Side-chain substitutions in a minibinder for hydrogenase 1 maturation protease

The starting design was an 88-residue minibinder with three helices and a long loop between the second and third. Its target was hydrogenase 1 maturation protease.

Target sequence: MIKLVATGNRFMKDDGIAIKIAENLEQSLHQLNIEVIIGETDCQSCFFFINPEDFVFILDAFYEGAEPGSVHLFSLEEVIAQSSASFMQHDMNMIELMKLYKSEWKGCFIGVEIAEIGFGDELSPVLQEKFQEICWEVEKNIKKIIQEEITDA

Starting binder sequence: MDREHRALIAEVAALLAEFRRLKAQFSDDEYEEVDRKFARQQGLPYVSGGSTFSDLDTYTVRQLRQLRAMVRARLRVMRAELAARRAR

A model of the two together, with the target as the first chain:
């Protein structure tokens, strides 16, 4: 019913940030009844694990030029409406597929500002230093949004 | 650890060794161009960085297959760039 899809490439440095956050938070998110889907190989295939009644968090790197490691929230509509320069193409493709099959998807995008993209498994030094803080901030936002969803229902 | 897992570690280790040998043939500026081309091939913006990987025995079979594919793709870009330099 509530699902988190973590997208990115763990071998392209900070593009792997969402994958690593999801791995770190998997147990605590499971205790919140959130299914964690890690889309390391094919982001479009993650679409087949999502039902129309689900509330979907999409977690990925993004780049807006803000402070690296900062956590930002967007509605799924905002991601589609905004310039592709800030968002990864695979996230926009997945959200467009969701919209094509059903116009009333519930969810939001959680973006983590990156510092480095390059061939490697290791996060940039700044994201490594902030990793636990980033994980805590992501989990905090998820909990807050879930509470708002329960209260409005 | 099973035989398939150990064989895959050895194969990826050999690919990474070749990667390091080719990397040594580039100047810093030339290598930055390789990084840009590779990021573009992966559909990503380039924001500077170096290359590092965990100990290979810490990866799952699935992760090793992904890394194998990535190193192979990277080597293709590097070889193409070296060939282009020699033709100049």
């Amino acid at each position: 019913m509530i699902k988190l899809v973590a997208t990115g490439n763990r071998f392209m440095k900070d593009d792997g940030i969402a994958i690593k956050i999801a791995e770190n938070l998997e147990q605590s998110l499971h205790q919140l009844n959130i299914e964690v889907i890690i889309g390391e190989t094919d982001c479009q295939s993650c679409f087949f694990f999502i039902n129309p009644e689900d509330f979907v968090f999409i977690l990925d790197a993004f780049y807006e030029g803000a402070e690296p490691g900062s956590v930002h929230l967007f509605s799924l509509e905002e991601v589609i409406a905004q310039s592709s320069a800030s968002f990864m193409q695979h996230d926009m493709n997945m959200i467009e597929l969701m919209k094509l099959y059903k116009s009333e998807w519930k969810g939001c995008f959680i973006g983590v500002e990156i510092a480095e993209i390059g061939f490697g498994d290791e996060l940039s030094p700044v994201l490594q230093e902030k990793f636990q803080e980033i994980c805590w901030e992501v989990e905090k936002n998820i909990k807050k949004i879930i509470q708002e969803e329960i209260t409005d229902a | 650890m099973d035989r398939e897992h150990r064989a895959l570690i050895a194969e990826v280790a050999a690919l990474l060794a070749e990667f390091r040998r080719l990397k040594a043939q580039f100047s810093d500026d030339e290598y930055e161009e390789v990084d840009r081309k590779f990021a573009r091939q992966q559909g990503l913006p380039y924001v500077s960085g170096g290359s590092t990987f965990s100990d290979l025995d810490t990866y799952t079979v699935r992760q090793l297959r992904q890394l194998r594919a990535m190193v192979r793709a990277r080597l293709r870009v590097m070889r193409a760039e070296l060939a282009a330099r020699r033709a100049r």

All structures and effects of substitutions described here were computed, not measured.

In the starting model, the binder gathered around two loop regions of the target. Binder residues Phe19, Phe38, Phe53, Met70, Val71 and Arg74 surrounded target Phe119. Nearby, the binder's Tyr59 and Leu67 lay against target Phe11, its Phe38 and Leu44 met target Met12, and its Met70 touched both. The long binder loop also supplied hydrogen bonds, with Val47 pairing backbone to backbone with target Ile117, and Thr52, Ser54 and Tyr59 bonding to target Asp121. Each variant was made by substituting binder residues in the running best, initially this design.

Variant 1. Gln63 to Arg had a detrimental effect on predicted affinity. On helix 3, the glutamine had rested against target Arg10. The variant could not be placed reliably on the target, so its contacts were unknown, but repulsion between two neighboring arginines was a plausible cause. Gln63 stayed.

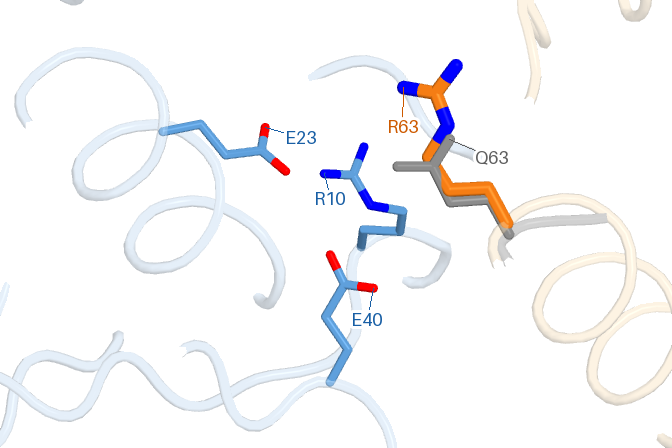
Gln63 to Arg, laid onto the earlier design's pose near target Arg10, Glu23 and Glu40, with the old side chain gray, the new one orange and target residues blue. Each close-up shows one of several predicted models, with close polar atoms joined by dashes; only those that persist from model to model count as bonds in the text.

Variant 2. The Arg3 to Ala variant was predicted to bind about as well as the running best. Neither side chain at this helix 1 position made lasting contact with the target, which probably explained why losing a long, charged group mattered so little. The substitution was not kept.

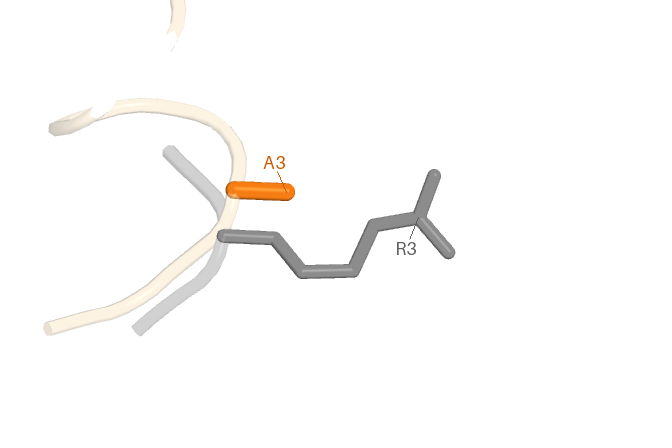
Arg3 to Ala, with no target residue close enough to be drawn.

Variant 3. Val47 to Arg and Thr52 to Ser, both in the binder loop, moved predicted binding up. Arg47 preserved the backbone hydrogen bond to target Ile117 and the packing against target Glu116 and Ile117, while exchanging target Ala115 for Tyr63. Ser52 reproduced threonine's contacts with target Asp121 and Glu122, suggesting that the methyl group was dispensable. Arginine's longer reach may have helped, but the two effects could not be separated. Both substitutions were carried forward.

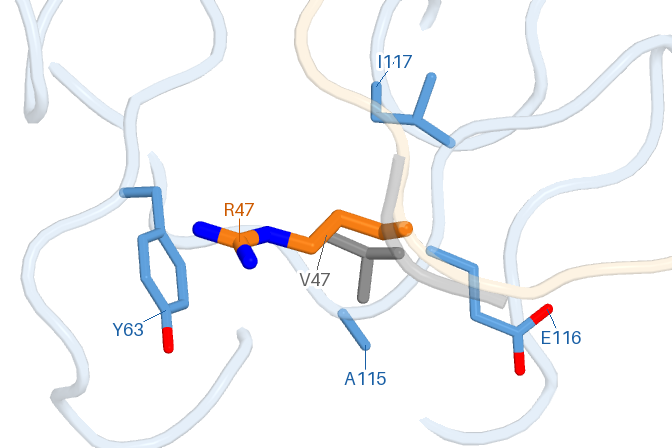
Val47 to Arg beside target Tyr63, Ala115, Glu116 and Ile117.

Variant 4. With Asp35 to Asn, Arg47 to Phe and Met70 to Leu, modelled binding improved. Phe47 sat differently from arginine, giving up the backbone hydrogen bond and lying against target Met12, Ile117, Gly118 and Phe119, a largely nonpolar surface suited to an aromatic ring. On helix 3, Leu70 retained target Phe11, Met12 and Phe119 but no longer reached target Asn9. Position 35, on helix 2, had no persistent contact before or after. Binder Pro45 and Tyr46 gained packing, while binder Phe38 and Gln42 left target Met12. No one substitution could be credited for this broad rearrangement, and all three entered the running best.

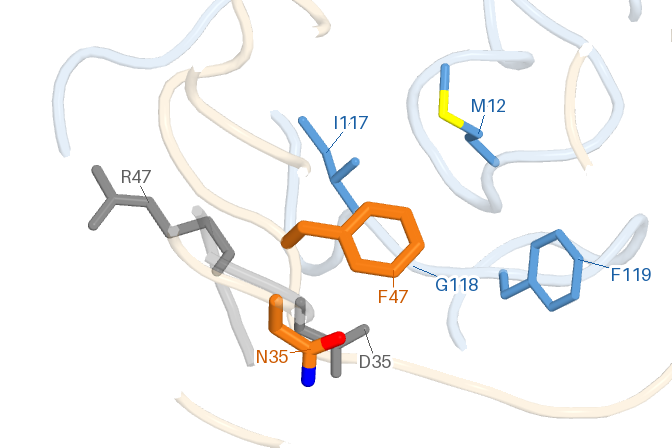
Arg47 to Phe and Asp35 to Asn, with the old binder laid onto the new pose, near target Met12, Ile117, Gly118 and Phe119.

Variant 5. For Ser48 to Asn, essentially no effect on affinity was expected. This loop serine had bonded to the backbone of target Ile117 through both its own backbone and its hydroxyl. Asparagine kept only the backbone pairing, so the hydroxyl's bond appeared to contribute little. The running best was unchanged.

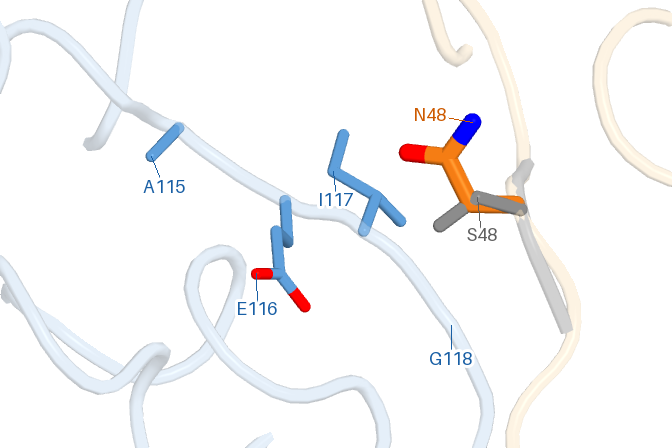
Ser48 to Asn alongside target Ala115, Glu116, Ile117 and Gly118.

Variant 6. The variant combining Ser48 to Tyr, Tyr59 to Val and Leu70 to His was predicted to be a far weaker binder than the running best. Tyr48 packed against target Met12, Ile117 and Gly118 but lacked serine's hydrogen bonds. The short Val59 lost both target Phe11 and the hydrogen bond to target Asp121. His70, more polar than leucine, kept target Phe11 but let go of target Met12 and Phe119. Any of these losses could have mattered, and gains elsewhere, including a salt bridge from binder Arg62 to target Glu40, evidently did not compensate. All three were discarded.

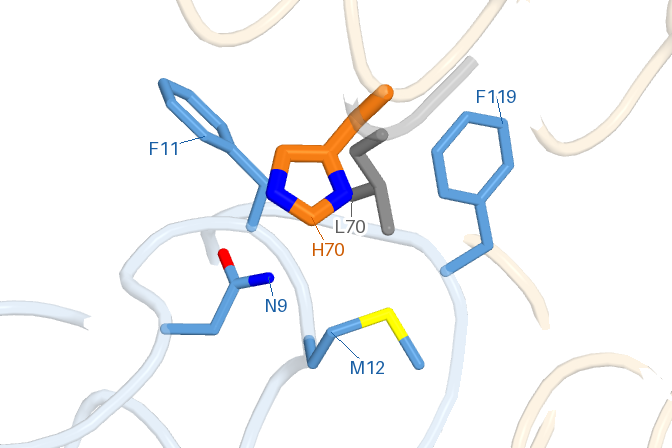
Leu70 to His among target Asn9, Phe11, Met12 and Phe119.

Variant 7. Arg62 to Leu on helix 3 brought computed binding down. Arginine had only grazed target Glu40, and leucine found no regular partner. So slight a contact hardly explained the result, although attraction between opposite charges can act without close packing. Arg62 was retained.

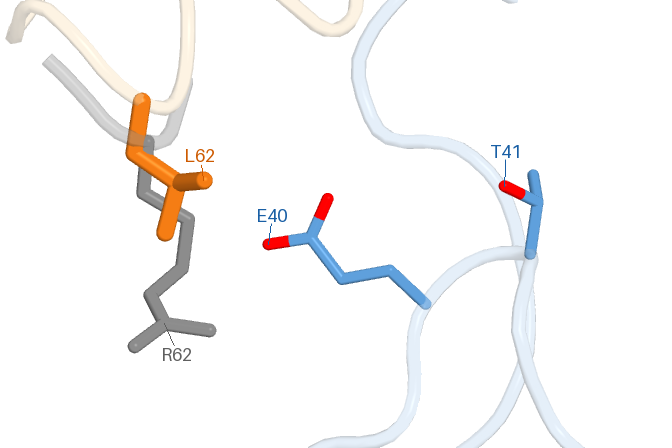
Arg62 to Leu near target Glu40 and Thr41.

Variant 8. With Ser48 to Pro, predicted binding improved. Proline, which has neither a hydroxyl nor a backbone NH, lost serine's hydrogen bonds to target Ile117 and merely brushed target Glu116. Around it, binder Phe38 regained target Met12, binder Leu44 regained target Asp15, and binder Phe47 reached target Tyr63, although binder Tyr46 lost contacts. Because proline restricts the backbone, it may have favored a loop shape that seated its neighbors better. This variant became the running best.

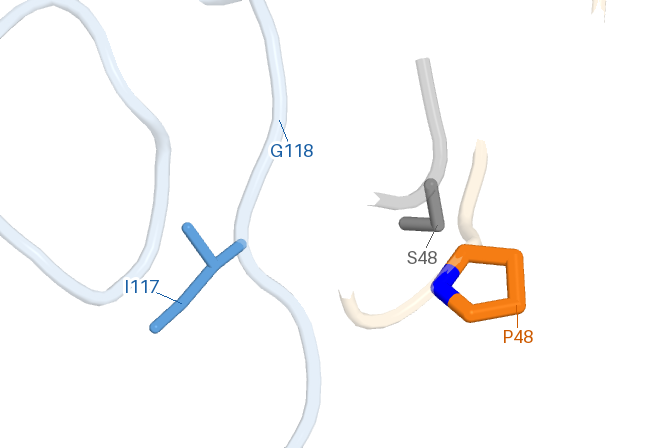
Ser48 to Pro beside target Ile117 and Gly118.

Variant 9. Leu16 to Arg with Arg74 to Trp had a strongly detrimental effect on predicted affinity. Leu16 on helix 1 had lightly touched target Phe119, and Arg74 on helix 3 had packed against it. No dependable arrangement of the complex emerged. A charge near the nonpolar pocket or a bulky indole at its edge might have disrupted it, but neither was tested alone. Both were dropped.

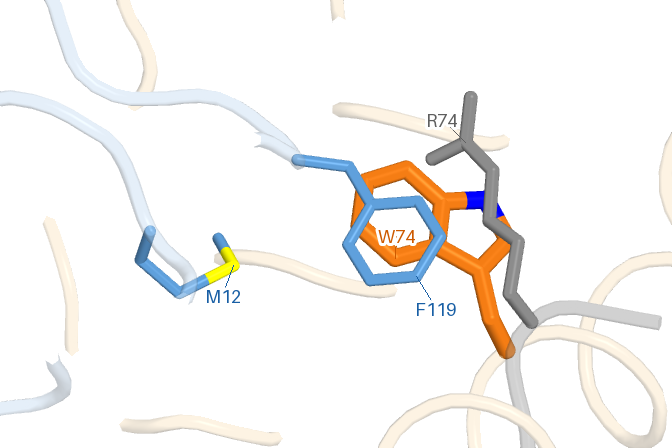
Arg74 to Trp with target Met12 and Phe119.

Variant 10. The variant carrying Phe19 to Leu and Phe47 to Gln was expected to bind more weakly than the running best. Leu19 on helix 1 still met target Phe119. Gln47 kept the partners that Phe47 had by then, target Tyr63, Ile114, Glu116 and Ile117, including a backbone bond to the last. Binder Pro45 lost target Ile117, while binder Leu16 and Ser51 gained contacts with target Phe119. The contacts gave no clear explanation, though removing either ring may have buried less nonpolar surface. Both phenylalanines stayed.

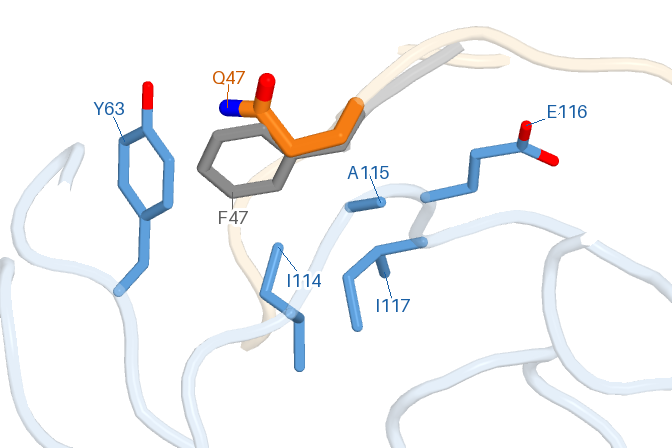
Phe47 to Gln against target Tyr63 and the stretch from Ile114 to Ile117.

Variant 11. Phe47 to Arg, on its own, sent predicted binding down. Arginine touched the same target residues and preserved the backbone bond to target Ile117. The difference probably lay in the quality of packing, with a flat, nonpolar ring fitting the target's tyrosine and isoleucines better than a flexible, charged chain. Phe47 remained.

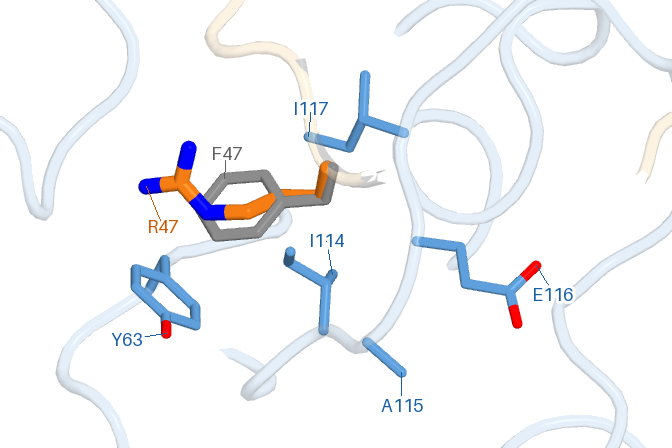
Phe47 to Arg against target Tyr63, Ile114, Ala115, Glu116 and Ile117.

Variant 12. With Arg74 to Met, computed binding improved. Both side chains lay against target Phe119, but methionine offered a flexible, nonpolar surface without a charge that needed solvating. Binder Asn35 and Ser51 also gained hydrogen bonds to the backbone of target Phe119, suggesting a closer fit around that residue. Met74 was carried forward.

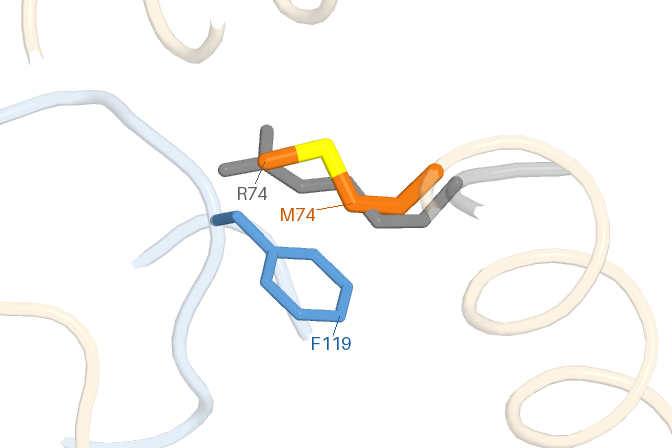
Arg74 to Met next to target Phe119.

Variant 13. Tyr59 to Arg with Leu67 to Val was highly detrimental to modelled affinity. Tyrosine had both covered target Phe11 and hydrogen-bonded to target Asp121. Arg59 formed a salt bridge with that aspartate, but lost the ring contact and came near the positive charges of target Arg10 and Lys20. The smaller Val67 on helix 3 still touched target Phe11. Repulsion and thinner packing may together have outweighed the salt bridge. Neither substitution was kept.

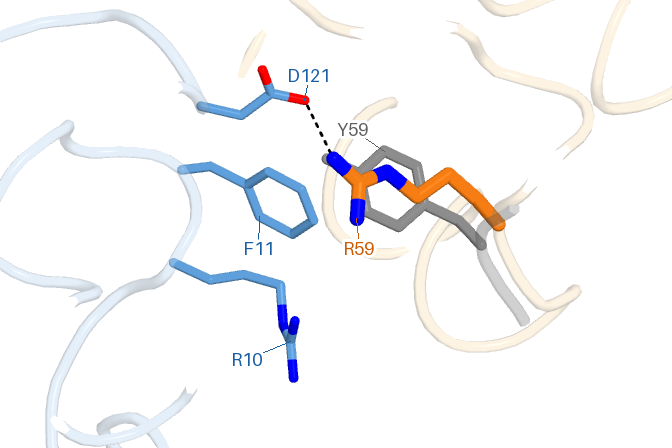
Tyr59 to Arg among target Arg10, Phe11 and Asp121.

Variant 14. The Pro48 to Arg variant was predicted to be much weaker than the running best. Proline had only skimmed target Ala115 and Glu116, and arginine did likewise, adding a faint touch on target Ile117. These contacts did not account for so large a drop. Loss of proline's hold on the loop shape was a reasonable inference, and Pro48 stayed.

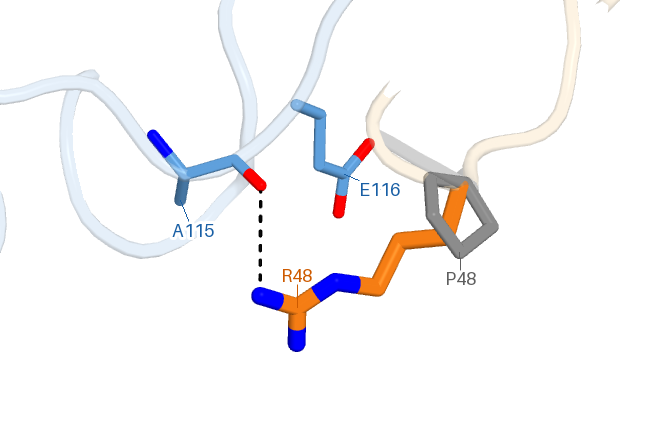
Pro48 to Arg near target Ala115 and Glu116.

Variant 15. Phe38 to Tyr and Leu70 to Phe on the binder drove predicted binding sharply down. Phe38 on helix 2 had contacted target Met12 and Phe119, while Leu70 had bridged target Phe11 and Phe119. The variant's position on the target was too uncertain to assign contacts. An added hydroxyl, a larger side chain or both may have overcrowded this nonpolar cluster. The pair was set aside.

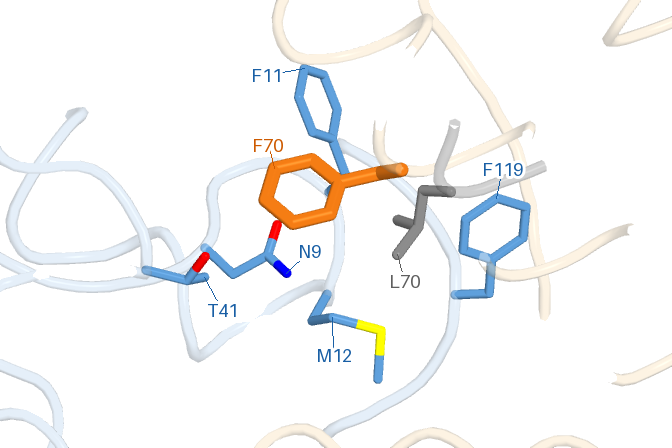
Leu70 to Phe with target Asn9, Phe11, Met12, Thr41 and Phe119.

Variant 16. With Phe53 to Met, expected binding worsened greatly. The loop phenylalanine had lain across target Phe119, Gly120 and Asp121, whereas methionine missed the glycine. Binder Asn35, Ser51 and Met74 also lost their contacts with target Phe119. Glycine leaves the backbone open to a flat ring, and that fit probably helped organize the surrounding pocket. Phe53 was retained.

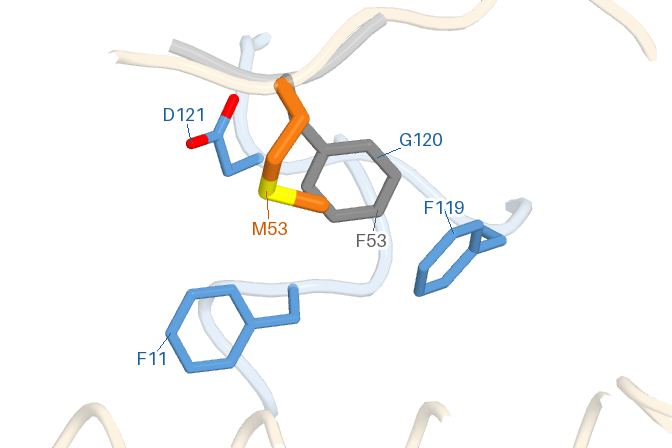
Phe53 to Met beside target Phe11, Phe119, Gly120 and Asp121.

Variant 17. Leu44 to Phe, Ser54 to Glu and Leu67 to Arg together had a severely detrimental effect on predicted affinity. Leu44 had nestled against target Met12, Asp15 and Ile117, Ser54 had hydrogen-bonded to target Asp121, and Leu67 had covered target Phe11. The variant yielded no trustworthy binding geometry. Extra bulk at position 44, an acid facing an aspartate and a charge in a nonpolar contact were all possible causes. None of the three was adopted.

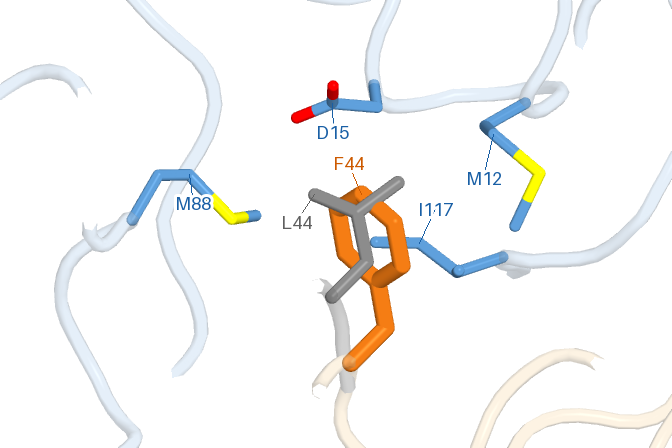
Leu44 to Phe with target Met12, Asp15, Met88 and Ile117.

The best design overall was variant 12, which had a confidently modelled interface and was predicted to bind far better than the start. It carried Asp35 to Asn, Val47 to Phe, Ser48 to Pro, Thr52 to Ser, Met70 to Leu and Arg74 to Met.

Final binder sequence: MDREHRALIAEVAALLAEFRRLKAQFSDDEYEEVNRKFARQQGLPYFPGGSSFSDLDTYTVRQLRQLRALVRAMLRVMRAELAARRAR

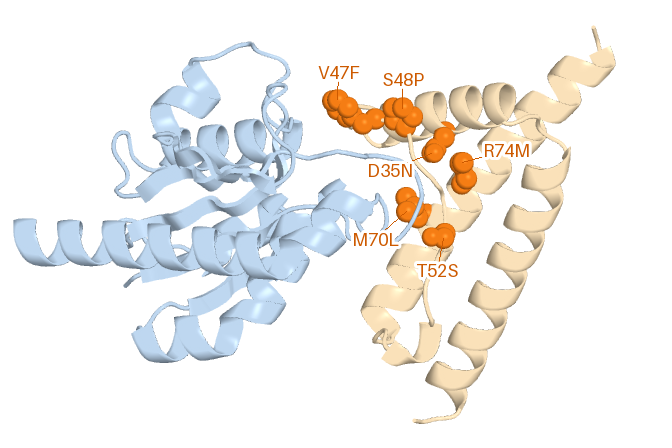
The whole final complex, with the target pale blue, the binder pale orange and side chains that differ from the start shown as orange spheres.

Taken together, the predictions favored a nonpolar enclosure for target Phe119, built from binder Phe19, Phe38, Phe53, Leu70, Val71 and Met74. Single substitutions supported phenylalanine over methionine at binder position 53 and methionine over arginine at 74. Beside this pocket, the favored design covered target Phe11 with Tyr59, Leu67 and Leu70, and target Met12 with Phe38 and Leu44, although those binder positions were only changed in combinations.

In the binder loop, the predictions favored an aromatic ring at 47, facing target Tyr63 and Ile117, followed by proline at 48. The hydroxyl-bearing binder residues Ser52, Ser54 and Tyr59 supplied hydrogen bonds to the target's acidic Asp121 and Glu122. Charge preferences were local: arginine was preferred to leucine at binder position 62, near target Glu40, but was disfavored at 63, beside target Arg10, and in place of Phe47 or Pro48. With less certainty, the combined substitutions argued against arginine at binder position 59 and against adding bulk or polarity within the pocket around target Phe11, Met12 and Phe119.